The target is orotate phosphoribosyltransferase from Paenibacillus, an enzyme of pyrimidine biosynthesis. The site lies along a helix and the loop that follows it, bordered by strand residues and the target's N-terminal region.

Target sequence: MSDEARQAASGQRQPMKETMFLTMDKQMMAQEIYKLAHLHGAFRMRNGGTSENYVDPYRFESDPRLMGAIGWEMSTFIPVGTEVLAGLELGGIPLVTVLSMETRLPAVFVRIEPRAYGTGRLAEGADVAGKKVCVIKDIVSTGKQVINSVNDLRAAGAIVTDAICVIEQDPAGRTNVEAEGVRFHALFTMDELATLGESGVPNIAE

Starting design, an 80-residue minibinder with four helices: ELEKLLEKFEKVKDEKIQNQIKIYLREYVKIENKLEKSKDENERKKLERKLEITERAIEALFEGADPEEVYKIAQELHAV

Predicted complex (target, then binder):
């Protein structure tokens, strides 16, 4: 029996809680994301009852406690049978690294632009030819980068059927990605994040 | 029940399946721990629902269920 399974089942539950990212639930994660990443945007938004929801993914990705909790929650989104995780540049790359460690699946890192020299490839890391690949993104708005990366991965021989992200910023992103035959999963929609993240925080109206 | 799940887990030989089951086992323990401390009836109902679905996913993985079946179970979990 593996040490991890033994820890999960035994009377060692107390130590596992203390070491396993402080076990945030979805509401707590939303509040932390909003506090860390949205706080800069919230001070700039002075209109009454209307807010421009801006989230800086690097602010929540740079926080090890929050990033660990996000990675844990997202690991259950990854479809069974996935062989490679593809993190999209740049915000998807730290995320895919955490997920790779959690799932023990190899990662590939997908660039926006190919290098002018070297391999010339948009995807670096694990081999994807003939493999089932799940795309990992931080925030999806229009879905254009996801679609471009799916096309590039498929051109390299990958079987791409799923994409997951932390935040679905715009419903158009889901529609566009799903039109390419890719199932789309998000930990939060932007509306959900704003609703949950603002709990107990005074609304700043002008 | 956690002890039965672990007895079955010990028999799993495929490392990829082991790693996937571990993810859901961690989720199972997380939900149980929250249930032990929760006093809110609505929260407890949600957690009990999540626990049932998580156990279902683990059992499906033990039985080598079709990936699409496990996907649907995972979608139920995330919808709670």
């Amino acid at each position: 029996m593996s040490d991890e399974a033994r820890q999960a089942a035994s009377g060692q539950r107390q130590p596992m809680k203390e070491t396993m990212f402080l076990t945030m639930d979805k509401q707590m994660m939303a509040q932390e994301i909003y506090k860390l990443a949205h706080l800069h945007g919230a001070f700039r938004m002075r209109n009454g009852g209307t807010s421009e929801n801006y989230v800086d993914p690097y602010r929540f990705e740079s926080d090890p406690r929050l990033m660990g909790a996000i990675g844990w929650e997202m690991s259950t989104f990854i479809p069974v049978g996935t062989e490679v995780l593809a993190g999209l540049e740049l915000g998807g790359i730290p995320l895919v690294t955490v997920l790779s460690m959690e799932t023990r699946l190899p990662a590939v890192f997908v660039r926006i632009e190919p290098r002018a020299y070297g391999t010339g490839r948009l995807a670096e890391g694990a081999d994807v030819a003939g493999k089932k690949v799940c795309v990992i993104k931080d925030i999806v708005s229009t879905g254009k980068q996801v679609i471009n990366s799916v096309n590039d991965l498929r051109a390299a021989g990958a079987i791409v059927t799923d994409a997951i992200c932390v935040i679905e910023q715009d419903p158009a992103g889901r529609t566009n990605v799903e039109a390419e035959g890719v199932r789309f999963h998000a930990l939060f929609t932007m509306d959900e994040l704003a609703t949950l993240g603002e709990s107990g925080v005074p609304n700043i109206a002008e | 029940e956690l002890e039965k799940l672990l007895e079955k887990f010990e028999k799993v030989k495929d490392e990829k399946i082991q790693n996937q089951i571990k993810i859901y086992l961690r989720e199972y323990v997380k939900i149980e721990n929250k249930l032990e401390k929760s006093k809110d009836e609505n929260e407890r109902k949600k957690l009990e629902r999540k626990l049932e679905i998580t156990e279902r996913a683990i059992e499906a993985l033990f039985e080598g269920a079709d990936p699409e079946e496990v996907y649907k179970i995972a979608q139920e979990l995330h919808a709670v």

All structures and outcomes described here are computed predictions rather than experimental measurements.

At the start, binder helix 2 lies across target Trp72, Ser75, Thr76 and Thr103, and its Arg26 and Lys30 form salt bridges with target Glu102 and Glu73. Helices 2, 3 and 4 all meet target Val80, and helix 4 also reaches target Arg183 and His185. Each variant is made from, and compared with, the baseline: the best design so far.

## Variant 1: Q20W, L61I, H78K

The predicted interaction of the Q20W, L61I, H78K variant gains strength over the baseline. On binder helix 2, Gln20 contacts only target Val80, whereas Trp20 spreads across the target loop from Ile78 to Thr82 and reaches Leu105. A broad indole ring can bury much more of this largely nonpolar surface.

Binder Ile61, on helix 3, keeps leucine's contact with target Val80. On helix 4, Lys78 stays against target Thr76 and Phe77 and still hydrogen-bonds to Thr76, but lacks histidine's bond to that residue's backbone. The binder shifts, and its Pro67 leaves target Val80. This variant cannot separate the three replacements, and all are carried forward.

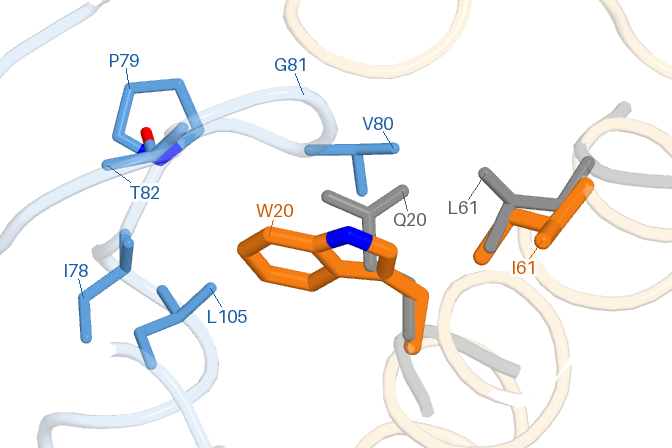
Q20W and L61I beside target Ile78 to Thr82 and Leu105, with old side chains in gray, new ones in orange and target residues in blue. Throughout, dashed lines are the polar contacts of just the one model drawn; the discussion ignores those that don't recur across predictions.

## Variant 2: W20E

By the model's reckoning, the W20E variant is a far weaker binder than the baseline. With glutamate in place of the ring that covers the target's Val80 loop, the binder can no longer be placed reliably. The likely costs are lost nonpolar burial and a charge that is expensive to remove from water. Trp20 stays.

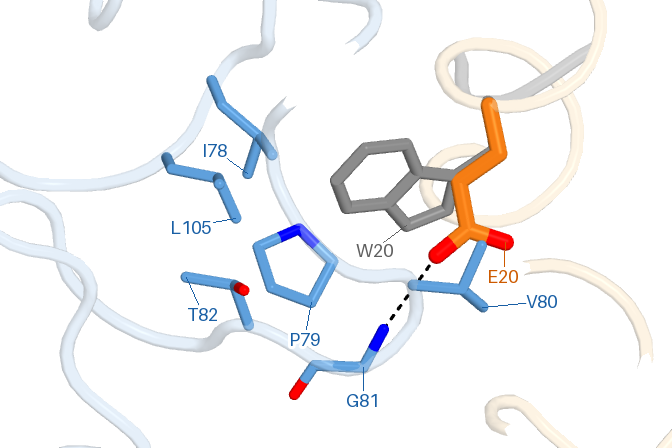
W20E beside target Ile78 to Thr82 and Leu105.

## Variant 3: F9Y, W20E, K78H

Against the target, the F9Y, W20E, K78H variant is predicted to perform worse than the baseline. Binder Glu20 meets target Val80 and hydrogen-bonds to the Gly81 backbone, but covers much less of the loop than tryptophan. On helix 1, Tyr9 grazes target Met16, where phenylalanine has no steady partner. Binder His78 keeps the hydrogen bond to target Thr76 and the contact with Phe77, while binder Lys16 and Val29 gain contacts with target Gly81 and Lys17.

The loss is smaller than with W20E alone, suggesting that one or both companion replacements partly compensate. None is kept.

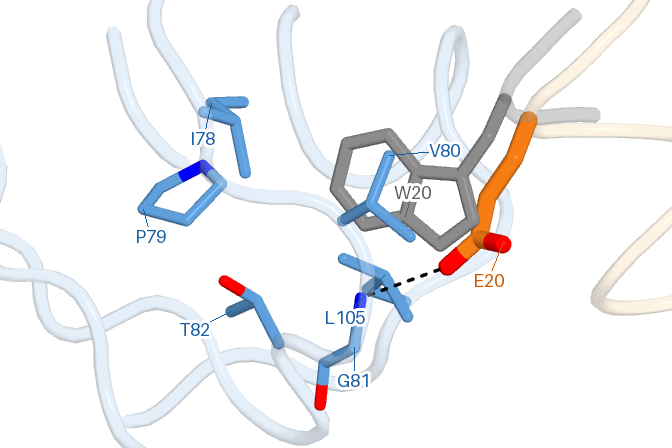
W20E with the target loop around Val80 and Gly81, and Leu105.

## Variant 4: E7K, W20E, E55Q

Together, E7K, W20E and E55Q make for a far worse predicted binder. No dependable arrangement of the complex emerges. Binder Glu7 on helix 1 and Glu55 on helix 3 have no steady target contacts in the baseline, so the loss of Trp20, already very damaging alone, is the simplest explanation. The baseline stands.

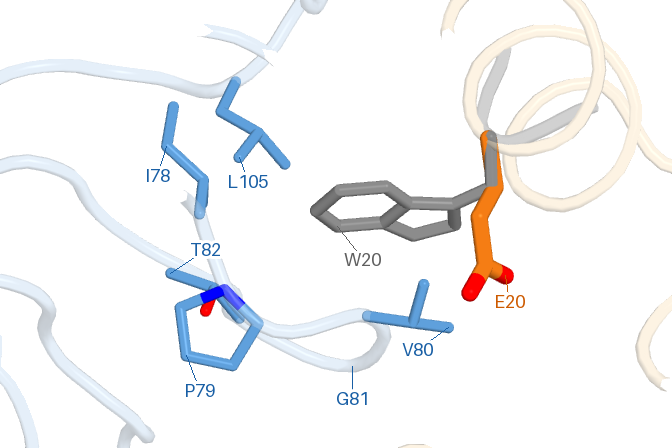
W20E, with the variant laid onto the earlier design's pose, beside target Ile78 to Thr82 and Leu105.

## Variant 5: L6G, E10I, Y71L

The binder bearing L6G, E10I and Y71L is expected to engage the target far less tightly than the baseline does. Its position on the target becomes uncertain. In the baseline, Tyr71 on helix 4 rests against target Arg183 and His185, whose flat groups suit an aromatic partner that leucine cannot supply. Binder Leu6 and Glu10 have no steady contacts at this stage, although glycine could destabilize helix 1. Either effect may contribute, and the variant is dropped.

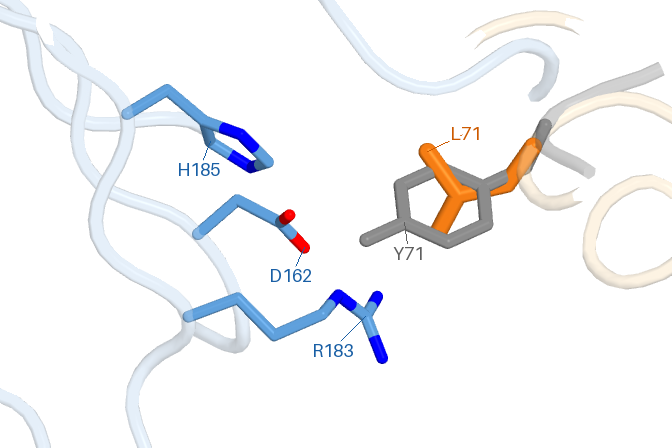
Y71L beside target Asp162, Arg183 and His185.

## Variant 6: A57V

In simulations of the complex, the A57V variant is predicted to bind more favorably than the baseline. Neither alanine nor valine at this helix 3 position steadily touches the target, so the contacts do not explain the gain. The larger side chain may improve packing within the binder. A57V is carried forward.

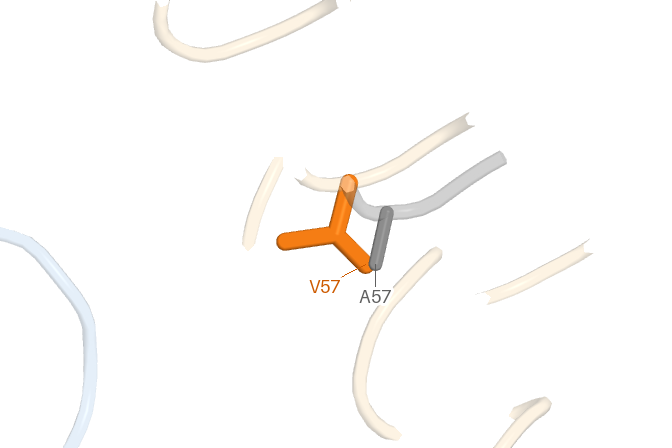
A57V, with no target residue close enough to be drawn.

## Variant 7: K72E

The modelled interaction of the K72E variant keeps about the strength of the baseline. Position 72 on binder helix 4 has no steady target partner with either charge, which probably explains why the reversal is tolerated. Lys72 is retained.

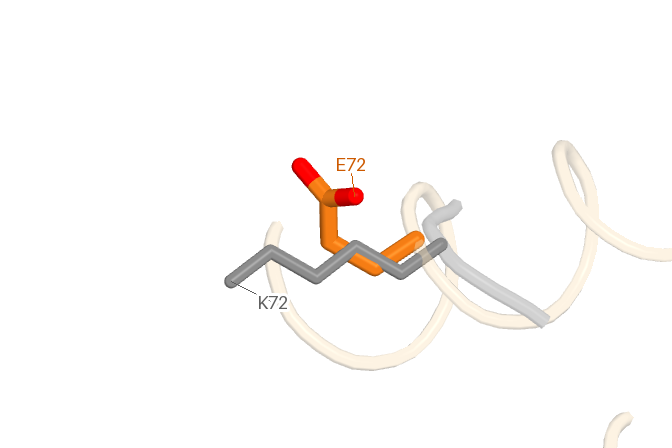
K72E, with no target residue near enough to appear.

## Variant 8: Y24K, L25I, V29I

The model rates the Y24K, L25I, V29I variant a far weaker binder than the baseline. On helix 2, Tyr24 lies against target Thr76 and hydrogen-bonds to its backbone, whereas Lys24 only brushes Thr76 and Val80. Two previously unengaged binder positions now reach the target: Ile25 grazes Met16, and Ile29 contacts Met16 and Lys17.

The binder shifts, gaining a salt bridge from its Lys16 to target Glu83 and a hydrogen bond from Trp20 to the target Thr82 backbone. However, binder Asn19 leaves target Arg104, and binder Ile23 leaves target Ser75 and Thr76. The looser hold around Thr76 plausibly outweighs the additions, though no replacement is isolated. All three are discarded.

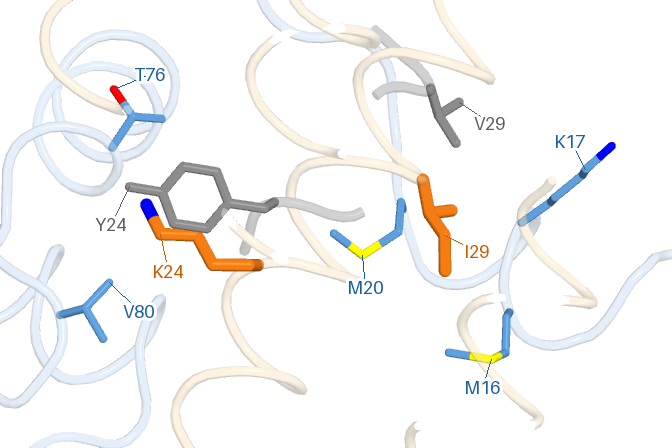
V29I and Y24K with target Met16, Lys17, Met20, Thr76 and Val80.

## Variant 9: G64D

The G64D variant is predicted to perform roughly on par with the baseline. This binder loop position has no steady target contact before or after. Elsewhere, binder Glu3 gains a salt bridge with target Arg13 and binder Val29 meets target Met20, without evident benefit. The baseline is unchanged.

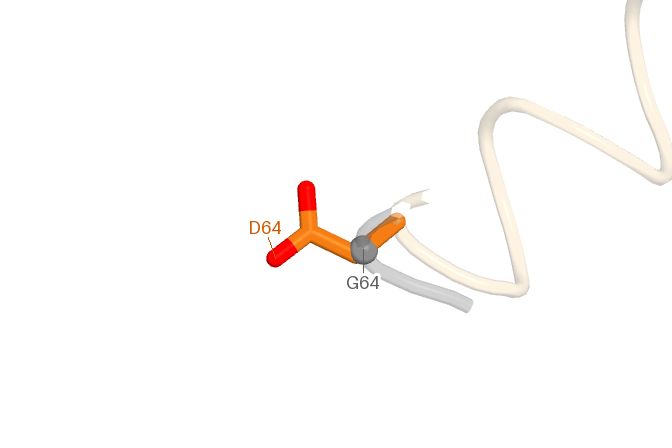
G64D, with no target residue within drawing range.

## Variant 10: E10Y, N19Q, K22S

In the model, E10Y, N19Q and K22S make for a worse binder. On helix 1, Glu10 contacts target Met1, while Tyr10 only skims target Gln12. On helix 2, Gln19 keeps asparagine's contact with target Arg104 and adds Thr103, including a backbone hydrogen bond. The short Ser22 loses lysine's faint contact with target Gln12.

Losses along the target's N-terminal region, or serine's lower helix propensity, may outweigh the new bond. The variant is not kept.

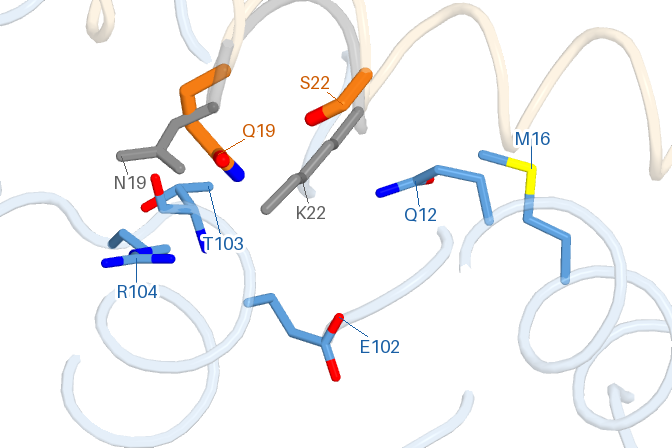
N19Q and K22S with target Gln12, Met16, Glu102, Thr103 and Arg104.

## Variant 11: L2G, L6Q, W20Q

The binder bearing L2G, L6Q and W20Q is predicted to engage the target far less tightly than the baseline does. On helix 1, Leu2 and Leu6 rest against target Arg13 and Ala9, and both contacts vanish on replacement. Binder Gln20 retains only target Val80 from the patch that tryptophan covers, and the binder moves. Loss of nonpolar contact in two regions is the probable cause. The baseline stands.

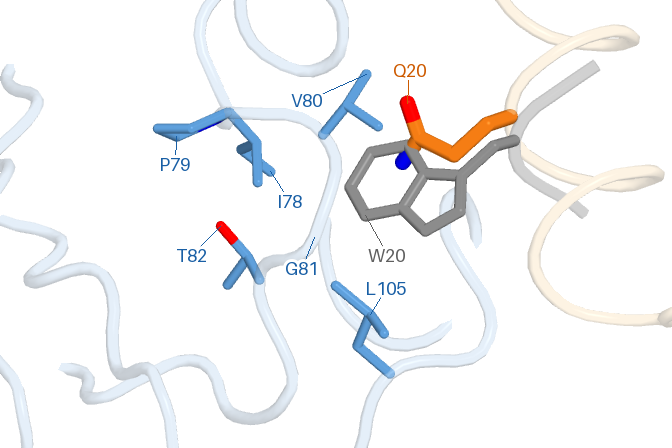
W20Q beside target Ile78 to Thr82 and Leu105.

## Variant 12: R49K, G64D, A74V

In the simulated complex, the R49K, G64D, A74V variant is predicted to bind more favorably than the baseline. On helix 4, Val74 lightly touches target Thr76, where alanine has no steady contact. Binder position 49 on helix 3 and loop position 64 remain without steady partners.

Valine may fill a little space at the interface, and G64D alone made little difference earlier, but the gain cannot be assigned to one replacement. All three are carried forward.

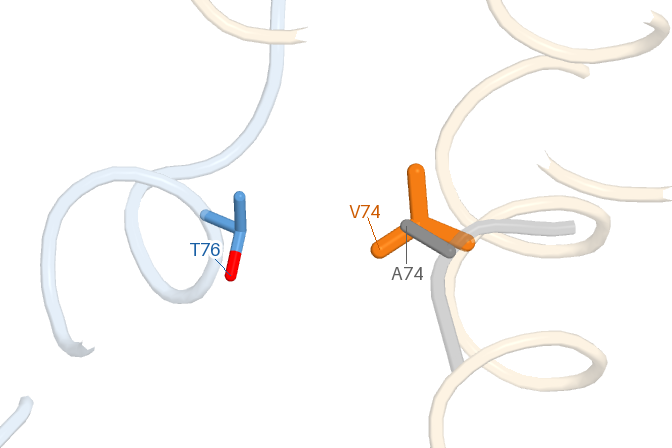
A74V beside target Thr76.

## Variant 13: W20Q

The computed interaction of the W20Q variant loses a great deal of strength against the baseline. Glutamine only grazes target Val80 and Gly81, in place of tryptophan's broad coverage of the loop and Leu105. As the binder shifts, its Arg26 and Val29 meet target Met20, while its Phe9 and Glu10 leave target Ala5 and Met1.

This single reversion isolates the importance of Trp20. Because neutral glutamine and charged glutamate both fare poorly, the missing ring probably matters more than charge. Trp20 stays.

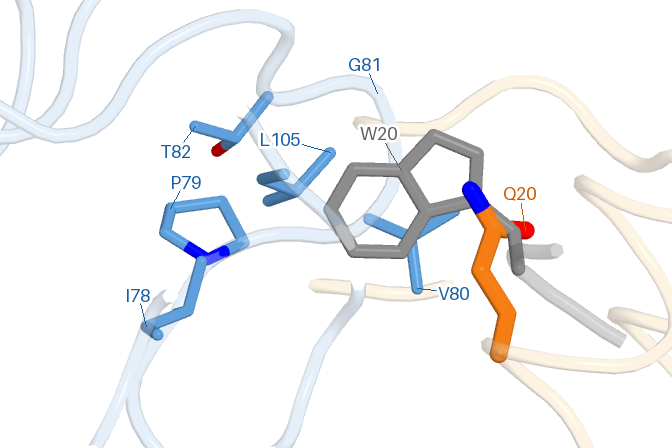
W20Q with the target loop around Val80 and Gly81, and Leu105.

## Variant 14: L2F, N33D, E68D

By the model's reckoning, the L2F, N33D, E68D variant is about as good a binder as the baseline. Binder Phe2 trades leucine's faint contact with target Ala9 for a fuller one with Met16. On helix 2, Asp33 meets target Met20 instead of hydrogen-bonding to Gln12. On helix 4, the shorter Asp68 only just reaches target Arg183 and loses the salt bridge.

The binder shifts, bringing its Leu25 to target Met16 and its Val29 to target Lys17 and Met20, while releasing target Ala5 and Met1. Gains and losses appear to cancel, and the baseline is retained.

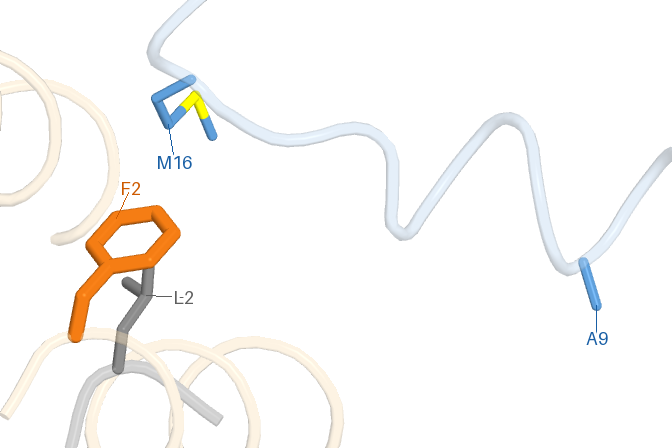
L2F beside target Ala9 and Met16.

## Variant 15: N19D, R26F, Q75K

Against the target, the N19D, R26F, Q75K variant is expected to perform worse than the baseline. Binder Asp19 adds a salt bridge to the existing contact with target Arg104. Binder Phe26 stays against target Trp72 and adds Met16 and Met20, but cannot form arginine's salt bridge with target Glu102. On helix 4, Lys75 loses glutamine's light touch on target His185.

In the shifted complex, binder Glu15 also pairs with target Arg104, binder Glu10 moves from target Met1 to Gln12, and binder Phe9 leaves target Ala5. Depriving Glu102 of its partner may explain the decline, although R26F is not tested alone. None of the replacements is kept.

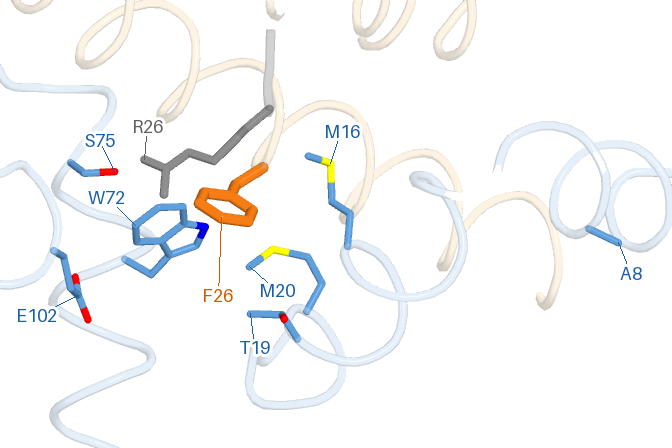
R26F among target residues including Met16, Met20, Trp72 and Glu102.

## Variant 16: E27H, N33W, Y71Q

E27H, N33W and Y71Q together make for a far worse binder in the prediction. On helix 2, His27 sits more closely against target Thr76 than glutamate does, and Trp33 exchanges the hydrogen bond to target Gln12 for contacts with Lys17 and Phe21. Binder Gln71 only skims target Pro79, Asp162, Arg183 and His185, whereas tyrosine lies firmly against the last two. Binder Glu10 also leaves target Met1.

As in variant 5, a large loss accompanies removal of Tyr71. This suggests that its ring matters, although both variants carry other replacements. The baseline stands.

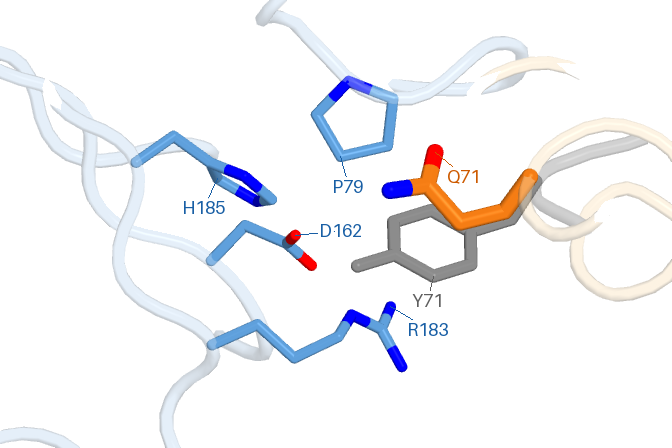
Y71Q beside target Pro79, Asp162, Arg183 and His185.

## Variant 17: K22I

The binder bearing K22I is predicted to engage the target about as tightly as the baseline does. Ile22 on helix 2 loses lysine's contact with target Ala8, and the binder shifts, with its Phe9 leaving target Ala5. These N-terminal contacts therefore seem to contribute little. Lys22 is retained.

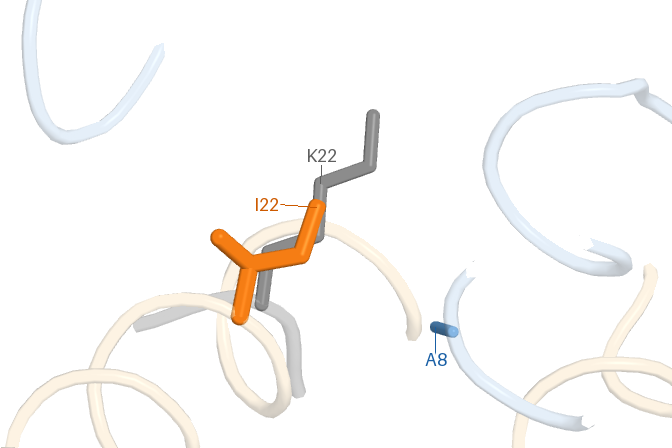
K22I beside target Ala8.

## Final design and target preferences

The best design overall is variant 12, which is predicted to bind far better than the start and has a confidently modelled interface. It carries Q20W, R49K, A57V, L61I, G64D, A74V and H78K.

Final sequence: ELEKLLEKFEKVKDEKIQNWIKIYLREYVKIENKLEKSKDENERKKLEKKLEITERVIEAIFEDADPEEVYKIVQELKAV

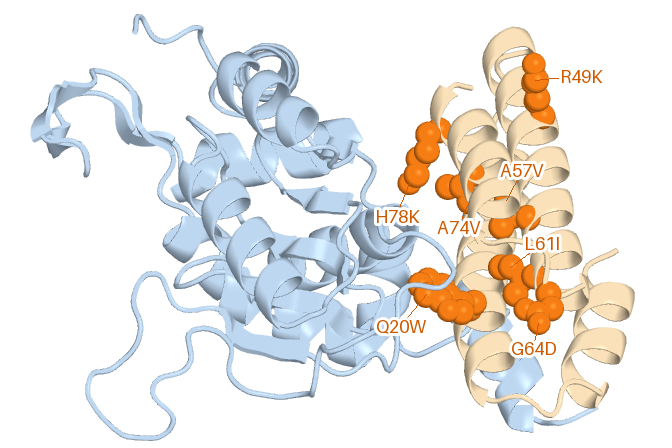
The whole final complex, with the target in pale blue, the binder in pale orange and the side chains that differ from the start as orange spheres.

Above all, the predictions favor tryptophan at binder position 20, covering target Ile78 to Thr82 and Leu105. With less certainty, because the evidence comes from combined replacements, they favor three more binder residues: an aromatic Tyr71 against target Arg183 and His185, Tyr24 with its ring and hydrogen bond at target Thr76, and a positive Arg26 beside target Glu102 and Trp72.

In the final model, nonpolar side chains surround these anchors, with binder Ile23 on target Ser75 and Thr103, and binder Ile61 and Val70 on target Val80. Binder Lys30, Glu68 and Lys78 supply polar links to target Glu73, Arg183 and Thr76, respectively. Valine at binder position 57 is favored despite having no steady target contact, and Lys49, Asp64 and Val74 are favored as a set.

The predictions argue against glutamate or glutamine at binder position 20, and against combinations that remove either anchoring tyrosine or Arg26. Extra contacts around target Met16 to Phe21 accompany no improvement, so the predictions favor preserving the hold on Thr76, the Val80 loop and the neighboring strand residues over reaching for that region.